An aspartate, the first of an adjacent pair in a loop, marked one edge of the site on a DUF551 domain-containing protein from Acinetobacter. All structures and binding effects described here were computed and would have to be confirmed by experiment.

Target sequence: MAEWISVKDELPNSDDPVLIKTSRNKIYSAYLDLEHVYEDDSVWKRTWLSNLNSAEIANYLDECEEIIQWSSMPK

Starting antibody Fv: VH: EVQLVQSGAEVKKPGASVKVSCKASGYTFTNHFMYWVRQAPGQGLEWIGEIDPEDGKTNFNEKFKSRATLTVDTSTSTAYLELSSLRSEDTAVYYCARLLKYGYWGQGTLVTVSS VL: DIQMTQSPSSLSASVGDRVTITCKASQNVDTRLAWFQQKPGKAPKGLIRSAKYLQSGVPSRFSGSGSGTDFTLTISSLQPEDFATYYCQQSYSLVKTFGQGTKVEIK

Backbone model:
Amino acid sequence: MAEWISVKDELPNSDDPVLIKTSRNKIYSAYLDLEHVYEDDSVWKRTWLSNLNSAEIANYLDECEEIIQWSSMPK
Amino acid sequence: EVQLVQSGAEVKKPGASVKVSCKASGYTFTNHFMYWVRQAPGQGLEWIGEIDPEDGKTNFNEKFKSRATLTVDTSTSTAYLELSSLRSEDTAVYYCARLLKYGYWGQGTLVTVSS
Amino acid sequence: DIQMTQSPSSLSASVGDRVTITCKASQNVDTRLAWFQQKPGKAPKGLIRSAKYLQSGVPSRFSGSGSGTDFTLTISSLQPEDFATYYCQQSYSLVKTFGQGTKVEIK
Repeated sequence: MAEWISVKDELPNSDDPVLIKTSRNKIYSAYLDLEHVYEDDSVWKRTWLSNLNSAEIANYLDECEEIIQWSSMPK
Repeated sequence: EVQLVQSGAEVKKPGASVKVSCKASGYTFTNHFMYWVRQAPGQGLEWIGEIDPEDGKTNFNEKFKSRATLTVDTSTSTAYLELSSLRSEDTAVYYCARLLKYGYWGQGTLVTVSS
Repeated sequence: DIQMTQSPSSLSASVGDRVTITCKASQNVDTRLAWFQQKPGKAPKGLIRSAKYLQSGVPSRFSGSGSGTDFTLTISSLQPEDFATYYCQQSYSLVKTFGQGTKVEIK
């Protein structure tokens, strides 16, 4: 049903609500915030934020824990 | 909890400069742009510019590019807007904001420029 | 720069009314459009990101739609706390711009 996509293969569209899975198999409701850094689109700021309160997902993670996969929200 | 706390109100004469501070807490300061927006009395919102605290890179509304300077001090998690050559039309409330679209805004700093 | 034009500039409405505000961009901004609410003497508050996604804590009576150049904010049943000024803002270009605002007043 849900298809998990590796963050190394593909990132979701900016601001689209998604589910994310961490290296410790935790799941969060989140979105990716992307901002242009330079006019030529060469660098982007990327931050995973909670859909619940826009807090940084990193605040909930252990020291070595990483976000590894994402999936589209179920319909 | 994300908080942006701005410096107090300023009264300036035409031709002077003003420097507004914005102290951030509750998030990783270097991960997010700091945006600056102003609002003249009874008027709408006007984007001034933005700074990336990670490397100091800025982007500006062309209207302000020659007079505005944006800086950060990462050791104190504080952003600064300096606006020079002040005119009466620069009278406004100046806001700092993180992630404009999500509503993390400072309380505003009133700058009054009187002749 | 991308110009954002809101319509109407102001409106009068009663509690319970359906309110529709439009925002038109001078060129394509895809879905990188946000809506803000501002009450007098307060900083703006984010309502909607990416044209249609409600921010946390925003009541479901608010909705957004559109892509490209034409966008709409709808309040399905106006409440007393909704009397405020509303702004759209594009973040598609490096230079961000706001609409001129729409003031929603009590009738």

Numbering is sequential along each chain. Antibody residues are prefixed VH or VL, and unprefixed residues are the target's. The site ran from that aspartate, D15, across strands bearing Y31, D33, E35, K45, T47 and L49, and included the H36–E39 and N51–E56 loops. The starting Fv served as the first lead.

## Candidate 1

VL R49N changed a framework arginine that packed against D15 and Y31 and hydrogen-bonded to N51 and the D15 backbone. Computed binding went down. No reliable pose emerged, but the shorter, neutral asparagine probably lacked both the reach and the charge suited to this acidic edge.

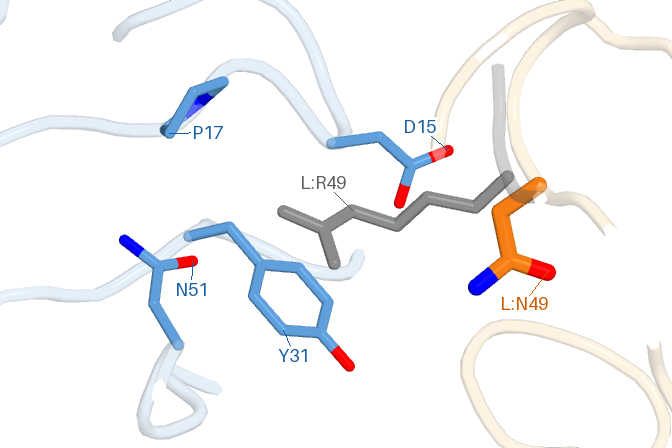
VL R49N beside target D15, P17, Y31 and N51, with the old side chain in gray, the new one in orange and target residues in blue. Here and below, any dashes link polar atoms that lie close in one sampled model; a bond that most other predictions lack is treated as absent in the text.

## Candidate 2

VL R49Y put an aromatic ring in place of the same arginine, next to D15, Y31 and N51. The candidate was predicted to bind more weakly than the current lead. Its placement was uncertain, though the result suggested that bulk and a hydroxyl could not stand in for a flexible, charged hydrogen-bond donor.

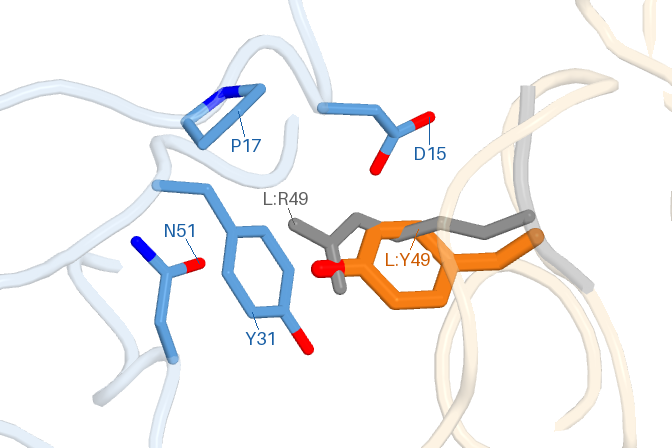
VL R49Y, laid onto the earlier design's pose, with target D15, P17, Y31 and N51.

## Candidate 3

VL S50T added a methyl group to a CDR-L2 serine that lay against D15. It underperformed in silico. The complex could not be modelled with confidence, so crowding of D15 by the branched side chain remained only a possibility.

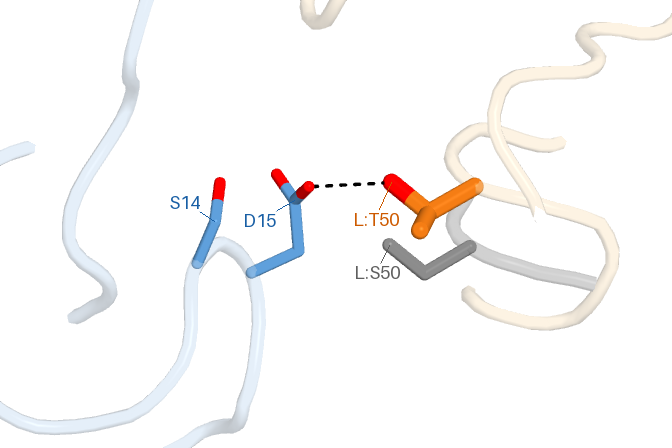
VL S50T with target S14 and D15.

## Candidate 4

VH F33M + E54G replaced a CDR-H1 phenylalanine resting on V37 and K45 and a CDR-H2 glutamate salt-bridged to K45. Computed binding was essentially unchanged, and the starting Fv remained the lead. VH M33 packed against E35 and K45 and hydrogen-bonded to E35 through its backbone, while VH G54 made no lasting contact. The new contacts may have offset the lost salt bridge, or neither change may have mattered much.

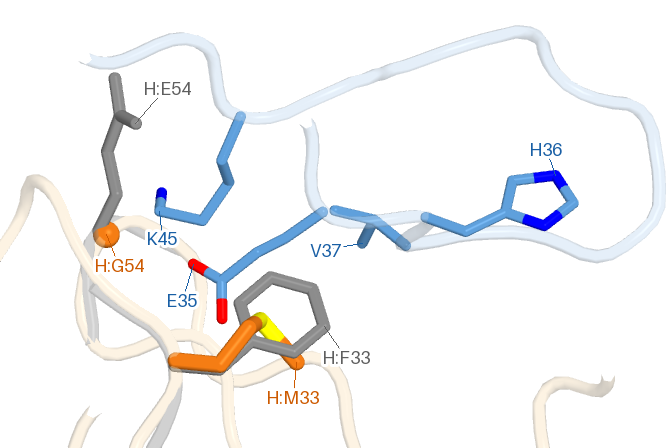
VH F33M + E54G with target E35, H36, V37 and K45.

## Candidate 5

VH F33L + Y102V again replaced the phenylalanine on V37 and K45, along with a CDR-H3 tyrosine that hydrogen-bonded to D15 and D33 and packed against Y31 and L49. The candidate was predicted to bind far more tightly and became the current lead.

VH L33 sat against E35 and K45, whereas VH V102 only grazed Y31, L49 and S54. VH Y104 lost its packing with S54 and its hydrogen bond to the N53 backbone, and VL R32 lost its bond to the L34 backbone. These contacts did not explain the gain. Smaller side chains may have let the Fv seat better, but neither change could be credited alone.

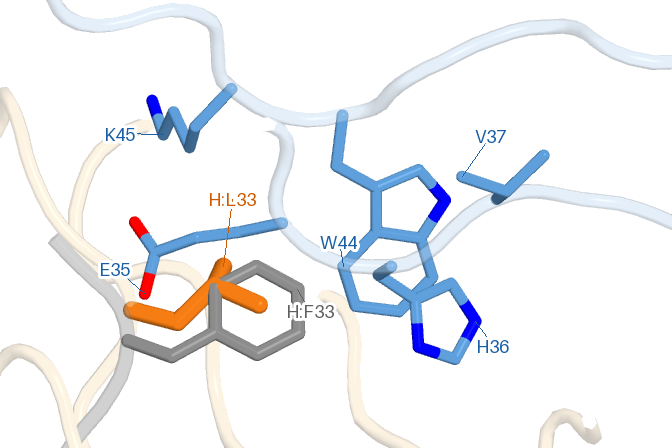
VH F33L with target E35, H36, V37, W44 and K45.

## Candidate 6

VH Y35L replaced a CDR-H1 tyrosine that packed against E35 and hydrogen-bonded to it. The candidate performed on a par with the current lead in silico and was not kept. Leucine scarcely reached E35, and VH H32 stopped packing against E56. New contacts may have compensated: VH H32 hydrogen-bonded to T47, VL S56 did so to S54, and VH L99 packed against D33.

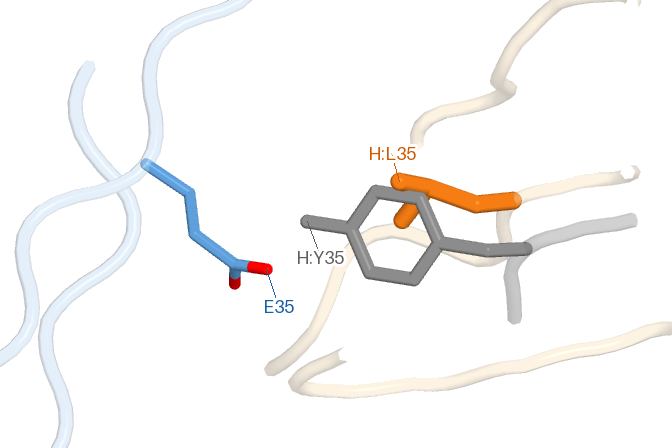
VH Y35L with target E35.

## Candidate 7

VL Y53D changed a CDR-L2 tyrosine that lay across D15, D16 and P17 and hydrogen-bonded to D16. Computed binding went down sharply. No dependable pose was obtained, but the change removed a ring well suited to packing on proline and probably brought a repulsive charge up to the aspartate pair.

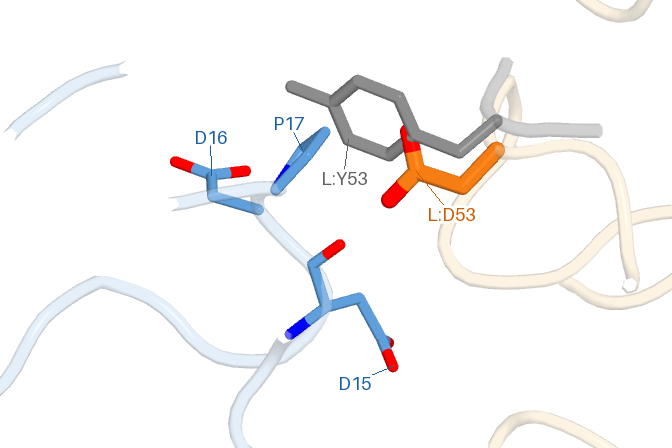
VL Y53D, laid onto the earlier design's pose, with target D15, D16 and P17.

## Candidate 8

VL R49F returned to the framework arginine, which still engaged D15, Y31 and N51. This was a much poorer predicted binder, and its binding mode was unresolved. Phenylalanine offers neither charge nor side-chain hydrogen bonding, and any packing against Y31 was apparently no substitute.

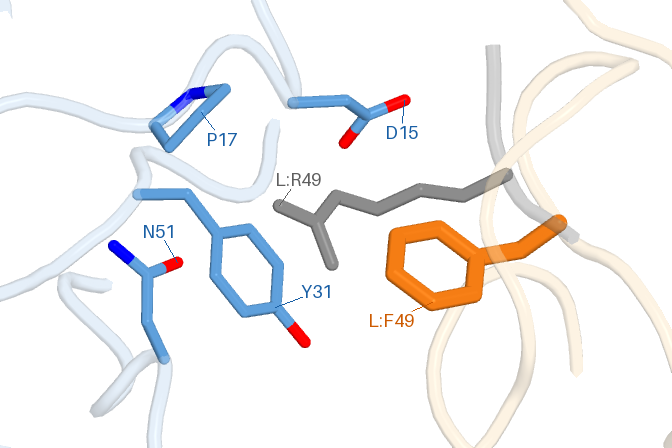
VL R49F with target D15, P17, Y31 and N51.

## Candidate 9

VL S56D + L94R altered a CDR-L2 serine touching N53 and a CDR-L3 leucine packed against H36 and Y38. The pair underperformed by a wide margin in silico and gave no trustworthy pose. Arginine may have suited that aromatic surface poorly, or the added aspartate may have been unwelcome on an acidic target. The effects could not be separated.

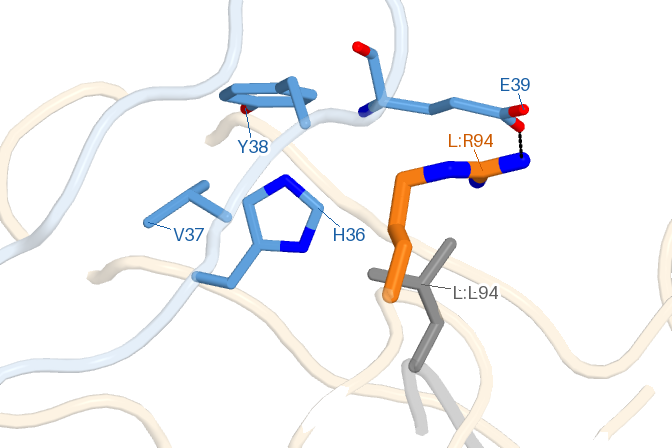
VL L94R with target H36, V37, Y38 and E39.

## Candidate 10

VH E50M + VL R49H changed a CDR-H2 glutamate that only brushed H36 and the arginine contacting D15, Y31 and N51. The candidate was predicted to bind far more weakly. Its geometry was uncertain. Histidine is shorter than arginine and mostly neutral, so the loss fitted the earlier results at VL 49, although the methionine may have contributed.

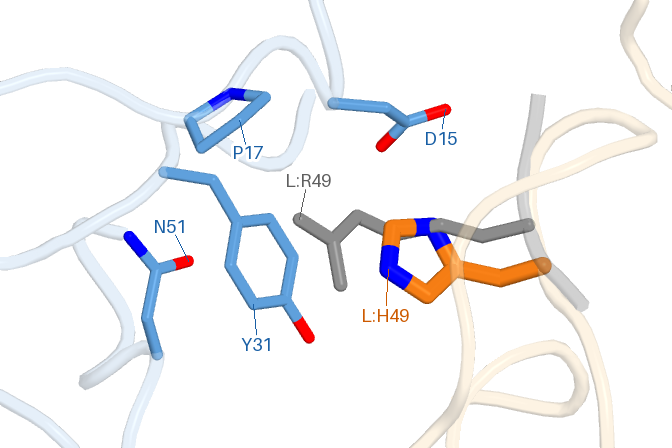
VL R49H with target D15, P17, Y31 and N51.

## Candidate 11

VH L33R + VL S56A replaced the leucine against E35 and K45 and the serine against N53. Computed binding went down. VH R33 packed against E35 and V37 without forming a salt bridge, VL A56 rested on L52, and VH Y104 gained a hydrogen bond to the S54 backbone. A positive charge near K45 may have been unfavorable, though the loss of the serine hydroxyl could also have mattered.

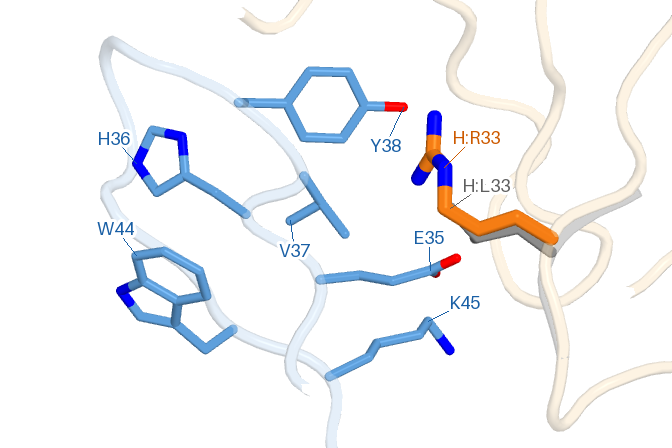
VH L33R with target E35, H36, V37, Y38, W44 and K45.

## Candidate 12

VH L33F + K57N restored phenylalanine where leucine met E35 and K45, and replaced a CDR-H2 lysine lying against Y38. The result was a poorer predicted binder than the current lead. VH F33 packed against E35, H36 and V37, and VH N57 hydrogen-bonded to Y38. VH Y104 and VL S56 gained bonds to the backbones of S54 and L52, respectively. The added contacts did not account for the decline, which could have reflected excess bulk at VH 33 or the lost lysine packing.

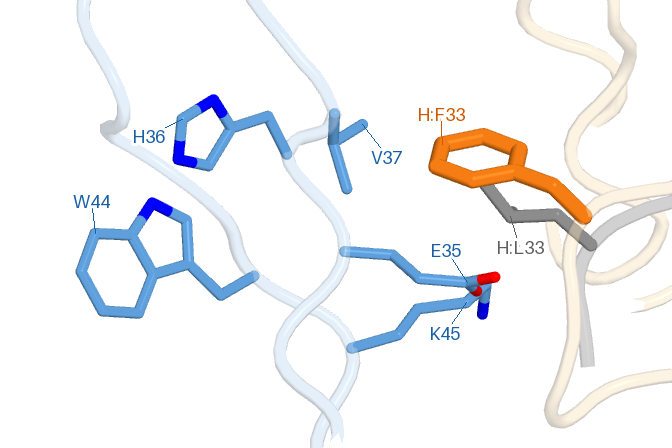
VH L33F with target E35, H36, V37, W44 and K45.

## Candidate 13

VH K101S + Y104S shortened two CDR-H3 residues, a lysine salt-bridged to D15 and D33 and a tyrosine that by then only skimmed N53 and S54. The candidate outperformed the current lead in silico and replaced it.

Neither serine held a consistent target contact. VH L99 moved its packing from L49 to E35, and VL R49 and VL Y53 no longer packed against D15. The contacts offered no clear explanation, and the credit could not be divided. As in candidate 5, a less bulky CDR-H3 may have been easier to accommodate.

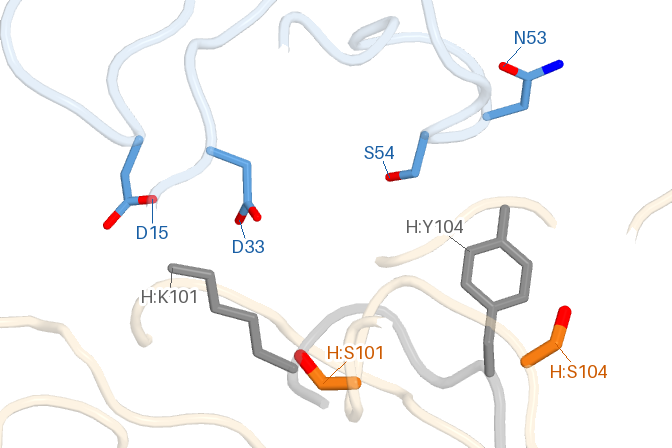
VH K101S + Y104S with target D15, D33, N53 and S54.

## Candidate 14

VH Y35R introduced a positive charge in place of the tyrosine hydrogen-bonded to E35. Computed binding went down steeply. The arginine did form a salt bridge with E35, but VH L33 lost its backbone hydrogen bond to that residue, and VH L99 shifted from E35 back to L49. Since leucine had been tolerated here, the likelier problem was a long, charged side chain disturbing its neighbors.

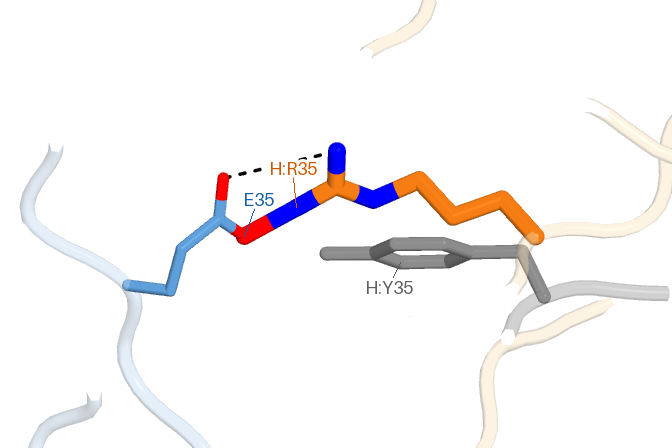
VH Y35R with target E35.

## Candidate 15

VH K57L + V102T changed the lysine against Y38 and the valine lightly touching Y31, L49 and S54. The candidate was predicted to bind more weakly. Both new residues kept the same partners, and VH Y35 added packing with E35, so the contacts left the loss unexplained. Removing a positive charge near the acidic loop, or placing a hydroxyl near L49, could have been responsible.

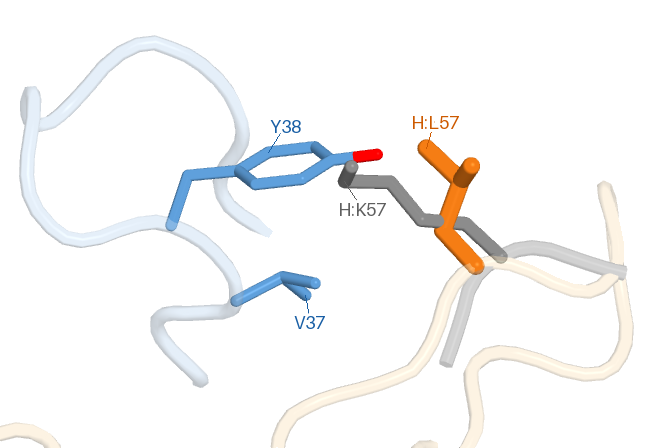
VH K57L with target V37 and Y38.

## Candidate 16

VH L99P replaced a CDR-H3 leucine that packed against E35. This single change gave a better predicted binder, which became the current lead.

Proline made no persistent target contact, and both the VH Y35 hydrogen bond to E35 and a salt bridge between VH R98 and E56 disappeared. In their place, VH T28 hydrogen-bonded to E56 through backbone and side chain, and the VH N31 backbone bonded to T47. The benefit was probably indirect, with a more compact, constrained CDR-H3 letting CDR-H1 settle onto the target.

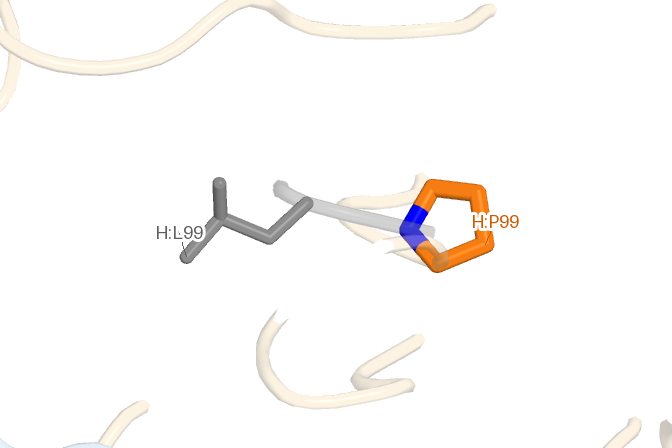
VH L99P, with the old binder laid onto the new pose and no target residue close enough to be drawn.

## Candidate 17

VL S93M lengthened a CDR-L3 serine that had only marginal contact with H36. The candidate underperformed the current lead badly in silico. Methionine made similarly little contact with H36, while the VH S101 backbone lost a hydrogen bond to S54. The local contacts did not explain so large a drop, though the added bulk may have disturbed the loop or shifted the Fv.

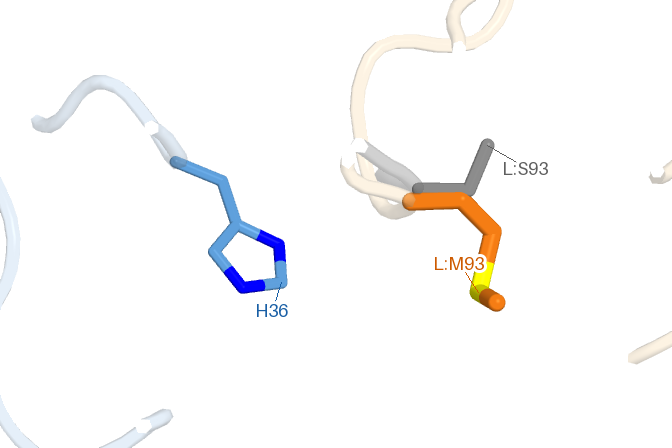
VL S93M with target H36.

## The resulting design

Candidate 16 was the best design overall, carrying VH F33L + L99P + K101S + Y102V + Y104S with VL unchanged. It was predicted to bind far more tightly than the starting Fv, and its interface was modelled with moderate confidence.

Final sequence: VH: EVQLVQSGAEVKKPGASVKVSCKASGYTFTNHLMYWVRQAPGQGLEWIGEIDPEDGKTNFNEKFKSRATLTVDTSTSTAYLELSSLRSEDTAVYYCARPLSVGSWGQGTLVTVSS VL: DIQMTQSPSSLSASVGDRVTITCKASQNVDTRLAWFQQKPGKAPKGLIRSAKYLQSGVPSRFSGSGSGTDFTLTISSLQPEDFATYYCQQSYSLVKTFGQGTKVEIK

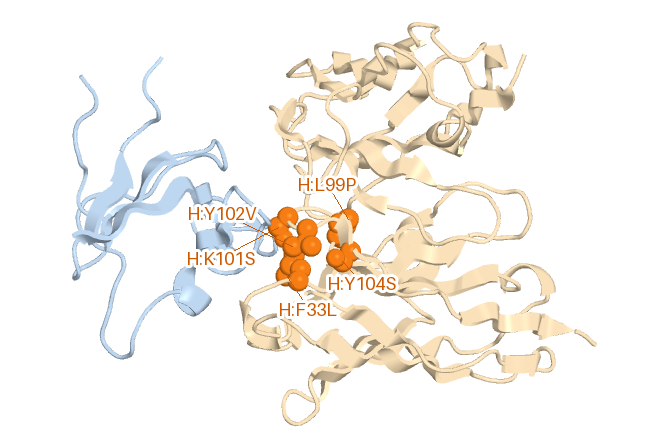
The whole final complex, with the target in pale blue, the binder in pale orange and side chains that differ from the start as orange spheres.

At the D15–P17 loop, the predictions favored a long, positive donor at VL 49, a small serine at VL 50 and a tyrosine at VL 53 to cover P17 and hydrogen-bond to D16. In the final model, VL R49 and VL R32 both formed salt bridges with D15. At the H36–E39 loop, the favored designs retained the packing of VL L94 and VH K57, although both were varied only alongside other changes.

Over the strands, the predictions leaned toward a medium-sized aliphatic residue at VH 33, against E35 and V37, and a compact CDR-H3 with proline at VH 99 and small side chains at VH 101, 102 and 104. In that arrangement VH T28, VH N31 and VH H32 hydrogen-bonded to E56, while VH D52 and VH E54 paired with K45.

The predictions disfavored replacing VL R49, an acid at VL 53, larger side chains at VL 50 or VL 93, and arginine at VH 35. Even on this acidic target, an added salt bridge did not ensure tighter predicted binding.